Designing an antibody Fv against a DsrE family protein from Nitrospirota

Target sequence: MTIGLLVTRDTFKAELIGLTKSASAKGHDVIFFMMDDGIRHSQDPEIVALKDLKGVTMSLCDHSAKLRGVTETMIPKGVTAGSQYQNAVLNQDSDRVIFI

Starting antibody: VH: QVQLVQSGAEVKKPGASVKVSCKASGYTFTDHNLNWVRQATGQGLEWMGWMKPRSGETGYAQKFQGRVTMTRNTSISTAYMELSSLRSEDTAVYYCARLKFGGKNPGSNPIDVWGQGTTVTVSS VL: QSVLTQPPSVSAAPGQKVTISCSGSSSNIGKFGVYWYQQLPGTAPKLLIYSNDQRPSGIPDRFSGSKSGTSATLGITGLQTGDEADYYCGTRDYSETLTTVFGGGTKLTVL

Here is the predicted structure of the unmutated complex.
Amino acid sequence: MTIGLLVTRDTFKAELIGLTKSASAKGHDVIFFMMDDGIRHSQDPEIVALKDLKGVTMSLCDHSAKLRGVTETMIPKGVTAGSQYQNAVLNQDSDRVIFI
Amino acid sequence: QVQLVQSGAEVKKPGASVKVSCKASGYTFTDHNLNWVRQATGQGLEWMGWMKPRSGETGYAQKFQGRVTMTRNTSISTAYMELSSLRSEDTAVYYCARLKFGGKNPGSNPIDVWGQGTTVTVSS
Amino acid sequence: QSVLTQPPSVSAAPGQKVTISCSGSSSNIGKFGVYWYQQLPGTAPKLLIYSNDQRPSGIPDRFSGSKSGTSATLGITGLQTGDEADYYCGTRDYSETLTTVFGGGTKLTVL
């Protein structure tokens, strides 16, 4: 199964980690996308480390990052900066979408 | 072995409808997307739309909006495409094709397995 | 009309190399991975290349792909008469909604 995590808030860190680790351990693919206030998680090394789990891909909304002072050089290596098209990809190419 | 097997050829008159079936085997039907693509004789590939088997959600190419309906029956792993108000320019081979979910490059996943095609002829 | 532009035909002798170009835009090839399909006469398309340069299992390494900017290229070396087919590039497109687009196709003739 492919799960889209649409991460819109800067809260629920423990739940994000737990859900992502559990999904990866069960052999699911996870599309992890940060937008709005969820951009702040892109600066947390513990969240960013989730990109290295099996089946996890991580990206963020460039517009949301810009509005919150996350510059291009602040985006972690291995995290794709995208735009509205990354949100469209998450929604179309996932079996299930979960908002957090 | 992943396989998509389509219903047989159809001959229709203008104004009629056609419904093509596509039976999937060799994979979990609800884990991947299904696309429909058509090809008129001697012409290129024309994308018609997608359908998610688990939810039944669809997205149609603008050209076919209002004339195409894509559905499924998950209990028999079968997808359907219905095209209404047929015209002679709808004469084509119609393919169902799997778009594989997952992997390292979301959004860049291939349409990887194609059905054998269903010839639909629209003639008066 | 195809969204992606391919030459209508290419030809080369057996054993030679040929390339097939595919031109798109920032809304498609510039954003998404490129696929290539081989369509032998009277058959369904077959995936040759995905994610710009990856081969599925069973595709020989004489088929290769690359992408630069908004353009992609399929390369075929050691041409064989069995390679005569139509070749299509494809990718995703996001101009307003997320769709799939194909090139117009290229007929390869092996002379």

The site spans a helical stretch of the target from Gln84 to Asp93, the loop carrying Ser94 and Asp95, and nearby strands bearing Thr2, Ile31 and Thr57. The starting light chain lies against the helix, while the heavy chain covers the helix end, the loop and the strands. Residues are numbered sequentially along each chain. All structures and effects on binding described here come from computation rather than measurement.

1. What does heavy-chain R54L + light-chain Y94L do to the starting design? The mutant ranks far lower, and its complex cannot be modelled with confidence. Heavy-chain Arg54, in CDR-H2, starts with a salt bridge to target Asp95, and light-chain Tyr94, in CDR-L3, rests against target Gln84, Tyr85 and Ala88. Leucine offers neither the charge nor the broad ring, but the effects of the two changes cannot be separated.

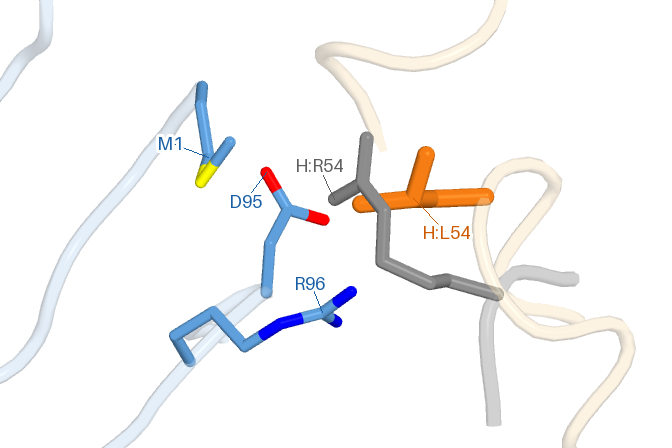
Heavy-chain R54L is shown near target Met1, Asp95 and Arg96, with the old side chain gray, the new one orange and target residues blue. Each close-up shows one of several predicted models, with close polar atoms joined by dashes; the text counts only contacts that most of the models share.

2. How does heavy-chain R54S + G103S fare? It ranks higher and becomes the best design so far, so both changes carry forward. Heavy-chain Ser54 still touches target Asp95, giving up the salt bridge but also removing a positive charge close to target Arg96. That relief may help, though leucine removes the charge too, so it cannot be the whole explanation. In CDR-H3, Ser103 only grazes target Thr57, and Gly107 loses its backbone hydrogen bond to target Asp93.

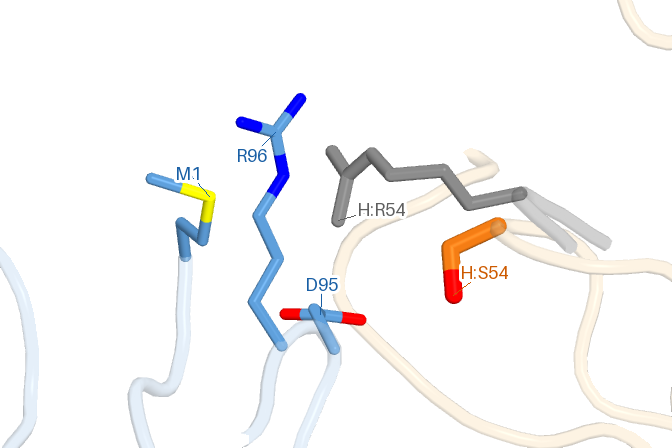
Heavy-chain R54S appears beside target Met1, Asp95 and Arg96.

3. What follows from heavy-chain L99E + light-chain R92Y? This pair ranks far lower, with no reliable placement on the target. Light-chain Arg92, in CDR-L3, normally forms a salt bridge with target Asp93 and a hydrogen bond with Gln92, while heavy-chain Leu99 just brushes Asp93. Removing a positive partner and adding an acid near that aspartate is plausibly unfavorable.

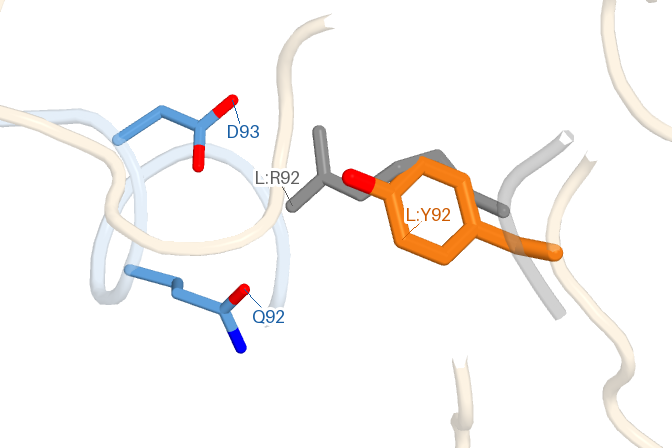
Light-chain R92Y is laid onto the earlier design's pose beside target Gln92 and Asp93.

4. And heavy-chain P106L + light-chain R92Y? The mutant again ranks far lower. Heavy-chain Pro106 sits against target Ile31 and Thr57; leucine keeps Ile31 and reaches Phe33, Gln86 and Val89. Light-chain Tyr92 hydrogen-bonds to target Gln92 and Asp93, but the salt bridge is gone, as are the hydrogen bonds from heavy-chain Lys52 and light-chain Leu98 to target Gln92. The added contacts apparently do not repay these polar losses.

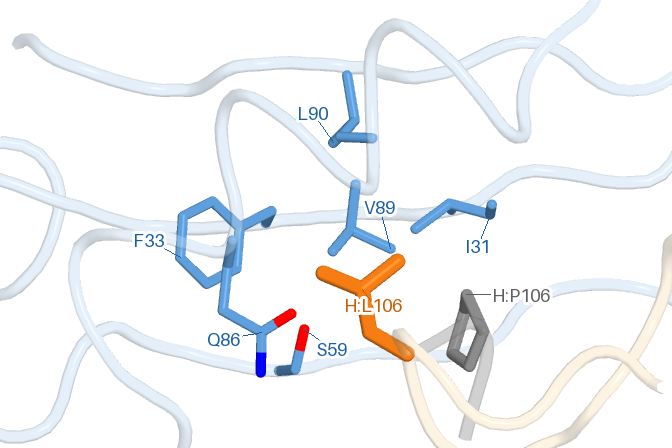
Heavy-chain P106L is shown near target Ile31, Phe33, Gln86 and Val89, with the old binder laid onto the new pose.

5. Where does heavy-chain F101A + light-chain L98I land? It ranks lower than the best design so far. Phe101, in CDR-H3, spreads across target Thr2, Asp93, Ser94 and Asp95, whereas the small alanine reaches only Ser94. Light-chain Ile98 keeps leucine's contacts with target Ala88, Val89 and Gln92 and adds Tyr85, but loses the backbone hydrogen bond to Gln92. Either loss could contribute.

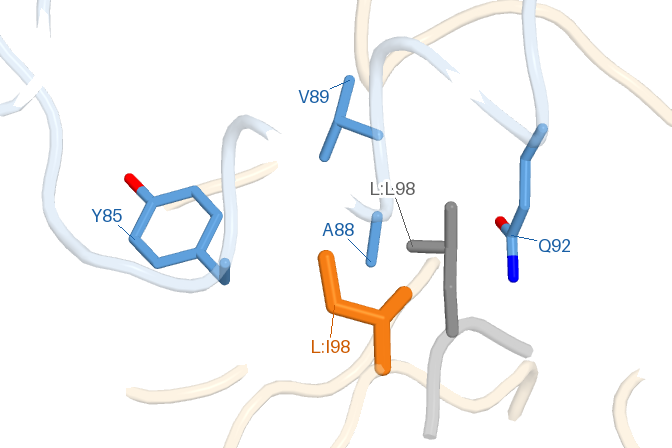
Light-chain L98I appears with target Tyr85, Ala88, Val89 and Gln92.

6. What is the effect of heavy-chain D31R + S103I? It ranks far lower, and the modelled arrangement is uncertain. Asp31, in CDR-H1, lies near the like charge of target Asp95, so reversing it looks attractive. However, arginine is much longer, and isoleucine puts a branched, oily group where heavy-chain Ser103 skims target Thr57. The known contacts do not settle the cause.

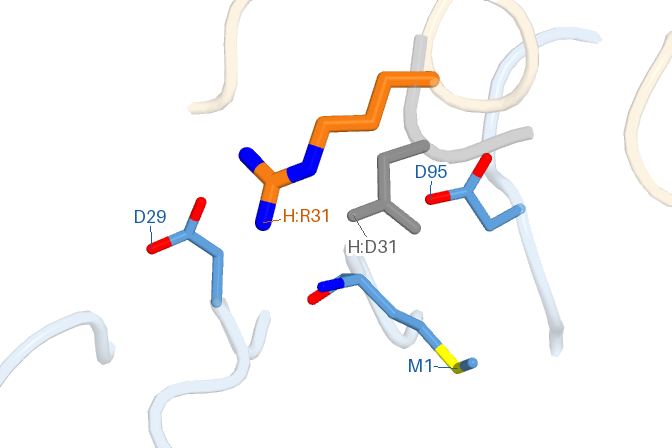
Heavy-chain D31R is drawn with target Met1, Asp29 and Asp95.

7. How does heavy-chain W50L + light-chain F32I compare? The mutant ranks far lower and yields no dependable complex. Before the changes, heavy-chain Trp50 leans on target Gln92, and light-chain Phe32, in CDR-L1, on target Tyr85. Both replacements remain hydrophobic, which suggests that the size or flat face of at least one ring matters.

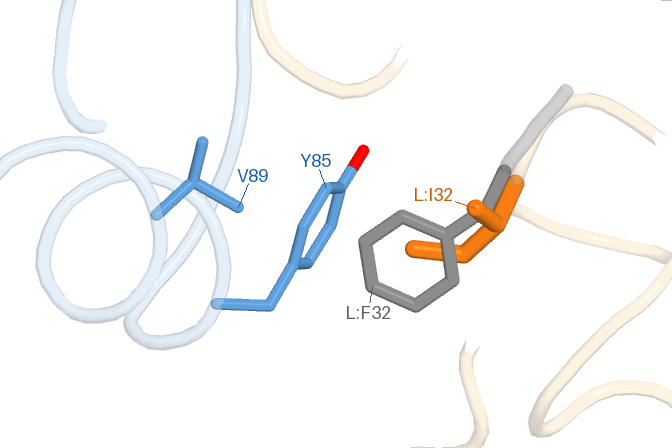
Light-chain F32I is overlaid on the earlier design's pose near target Tyr85 and Val89.

8. What happens with heavy-chain S54N + F101T? It ranks higher, and both changes pass into the best design so far. Heavy-chain Asn54 hydrogen-bonds to the backbone of target Asp95, a residue that serine merely touches. Heavy-chain Thr101 gives up the ring's contact with target Thr2, stays against Asp93 through Ser94 to Asp95, and adds a hydrogen bond to Asp95. Nearby, the backbone of heavy-chain His32 bonds to target Asp95, and heavy-chain Lys52 and Glu57 bond to target Asn91, although some bonds to Gln92 disappear. Compact hydrogen-bond donors seem to suit this polar loop, with the credit belonging to the pair.

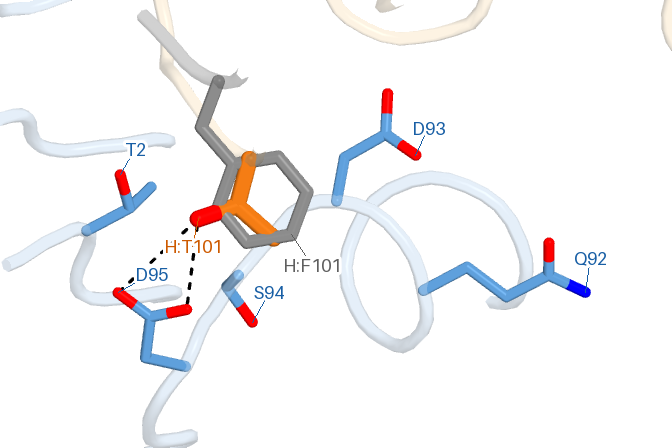
Heavy-chain F101T is shown with target Thr2, Asp93, Ser94 and Asp95.

9. What about heavy-chain D31S + light-chain R92E? This mutant ranks far lower, without a trustworthy binding geometry. Serine removes an acid near target Asp95, but glutamate turns the salt-bridge partner of target Asp93 into a like charge. Repulsion there is the likelier cause.

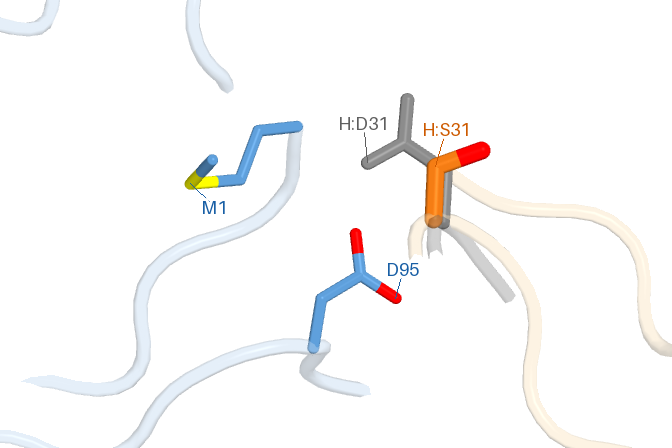
Heavy-chain D31S is laid onto the earlier design's pose near target Met1 and Asp95.

10. How does the design respond to heavy-chain S103G + G107L? It ranks far lower and cannot be placed confidently. In the best design so far, heavy-chain Ser103 is now well engaged: its backbone bonds to target Asp29 and Thr57, its hydroxyl bonds to the Gly55 backbone, and it touches Val30. Heavy-chain Gly107 again has its backbone bond to target Asp93. Losing the hydroxyl, or forcing a side chain into the glycine's position, may disturb this fit.

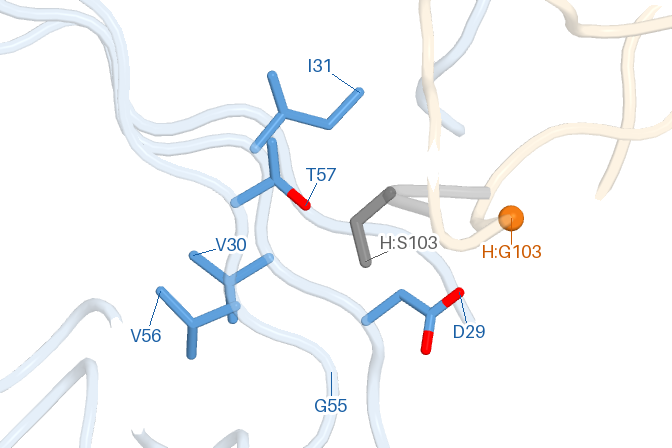
Heavy-chain S103G is overlaid on the earlier design's pose by target Asp29, Val30, Gly55 and Thr57.

11. What comes of heavy-chain W50K + S103D? The pair ranks far lower, leaving no convincing model of the complex. Lysine replaces the ring on target Gln92 with a flexible, charged chain, while aspartate brings an acid into serine's place beside target Asp29. Lost packing and charge repulsion are both reasonable suspects.

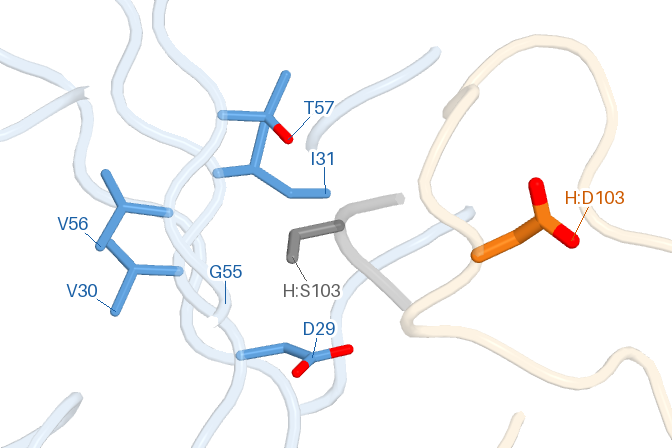
Heavy-chain S103D is laid onto the earlier design's pose by target Asp29, Val30, Gly55 and Thr57.

12. Where does heavy-chain N54Y + light-chain Y94L stand? It ranks about level with the best design so far and is not carried forward. Heavy-chain Tyr54 trades the hydrogen bond to the target Asp95 backbone for contact with Met1 and Arg96. Light-chain Leu94 touches target Tyr85, just as tyrosine does at this stage. Both positions appear to have some freedom here, although opposing effects could cancel.

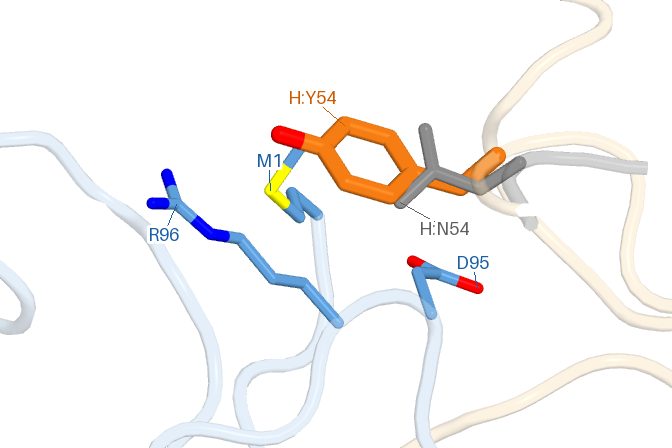
Heavy-chain N54Y appears with target Met1, Asp95 and Arg96.

13. What does heavy-chain G102N + light-chain R92T bring? The mutant ranks far lower. Heavy-chain Gly102 uses its backbone to hydrogen-bond with target Thr2 and the Asp93 backbone, whereas asparagine makes only glancing contact. Light-chain Thr92, short and neutral, loses the salt bridge to target Asp93 and scarcely reaches Gln92. Heavy-chain Asn109 also loses its bond to target Asp93, so a disrupted network around that acid probably explains the drop.

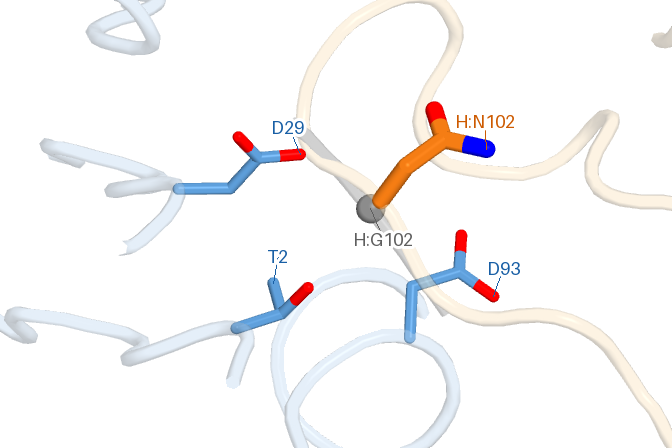
Heavy-chain G102N is drawn with target Thr2, Asp29 and Asp93.

14. How does heavy-chain T30V + K52Y turn out? It ranks far lower, and its position on the target is unresolved. Heavy-chain Thr30 hardly meets target Asp95, but Lys52, in CDR-H2, hydrogen-bonds to the target's Asn91 side chain and to the backbone at Asn91 and Ser94. An amino group suits the carbonyls exposed at a helix end, and a rigid tyrosine probably cannot serve them in the same way.

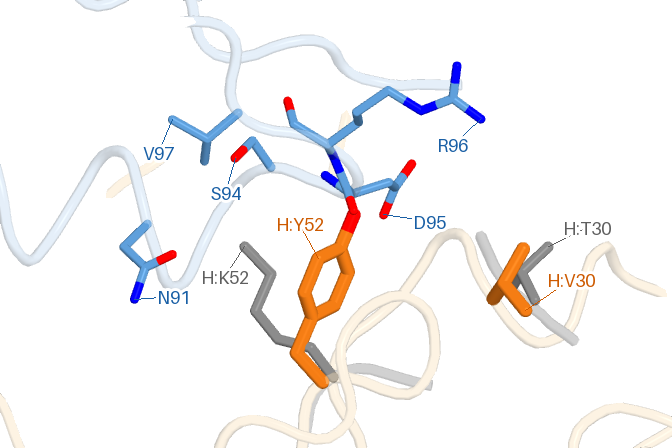
Heavy-chain T30V + K52Y is overlaid on the earlier design's pose near target Asn91, Ser94 and Asp95.

15. What results from heavy-chain D31Y + light-chain R92T? This combination ranks far lower. Heavy-chain Tyr31 removes the like charge near target Asp95 and settles against Met1, but light-chain Thr92 again forfeits the salt bridge to target Asp93. Heavy-chain packing against target Gln92, Val30 and Ile31 also falls away. Any benefit from the tyrosine seems to be outweighed.

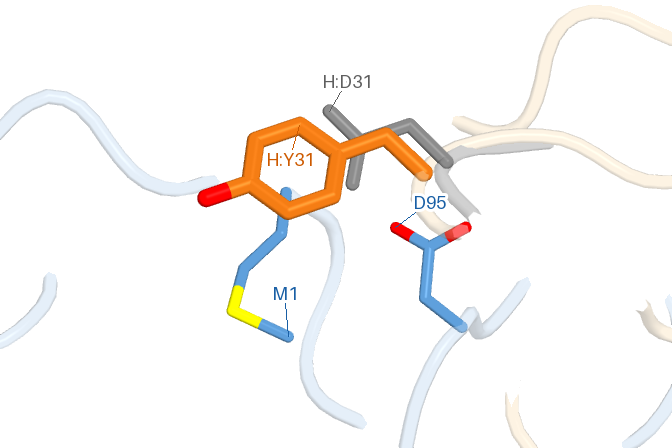
Heavy-chain D31Y is shown beside target Met1 and Asp95.

16. How does heavy-chain N54R + T101F do? Restoring these starting residues ranks far lower than the best design so far. Heavy-chain Arg54 regains its salt bridge to target Asp95, and Phe101 its contact with target Thr2. In exchange, the hydrogen bonds from heavy-chain Asn54, Thr101 and His32 to target Asp95 vanish, along with those from heavy-chain Lys52 and Glu57 to the target Asn91 side chain. That network appears to be worth more than the salt bridge and extra packing.

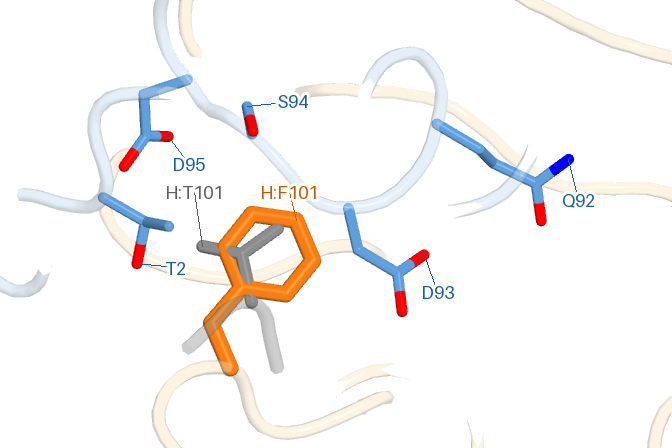
Heavy-chain T101F appears with target Thr2, Asp93, Ser94 and Asp95.

The best design overall is mutant 8, which differs from the start by heavy-chain R54N + F101T + G103S. It ranks far higher than the starting antibody, and its interface is predicted with confidence.

Final antibody: VH: QVQLVQSGAEVKKPGASVKVSCKASGYTFTDHNLNWVRQATGQGLEWMGWMKPNSGETGYAQKFQGRVTMTRNTSISTAYMELSSLRSEDTAVYYCARLKTGSKNPGSNPIDVWGQGTTVTVSS VL: QSVLTQPPSVSAAPGQKVTISCSGSSSNIGKFGVYWYQQLPGTAPKLLIYSNDQRPSGIPDRFSGSKSGTSATLGITGLQTGDEADYYCGTRDYSETLTTVFGGGTKLTVL

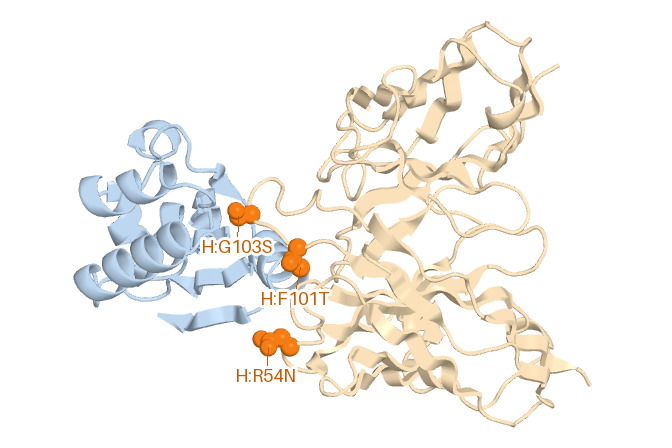
The whole final complex shows the target in pale blue and the antibody in pale orange, with side chains that differ from the start as orange spheres.

Against this target, the predictions favor a close polar fit from Asn91 to Asp95. Target Asp95 is best served by neutral hydrogen-bond donors, with heavy-chain Asn54 and Thr101 together, though tyrosine at position 54 appears tolerable. Target Asp93 favors the positive charge of light-chain Arg92, supported by heavy-chain Asn109 and the backbones of Gly102 and Gly107. Heavy-chain Lys52 supplies a donor at the helix end, and the small Ser103 fits beside target Asp29 and Thr57. Around this core, heavy-chain Trp50 and Pro106 and light-chain Phe32 and Leu98 provide aromatic or aliphatic packing.

The predictions disfavor replacing light-chain Arg92, since every mutant that does so ranks far lower. They also argue against new acids near target Asp93 or Asp29, added bulk at heavy-chain positions 102, 103 and 107, and loss of heavy-chain Lys52 or Trp50. Because the changes come in pairs, these preferences for individual positions remain inferences.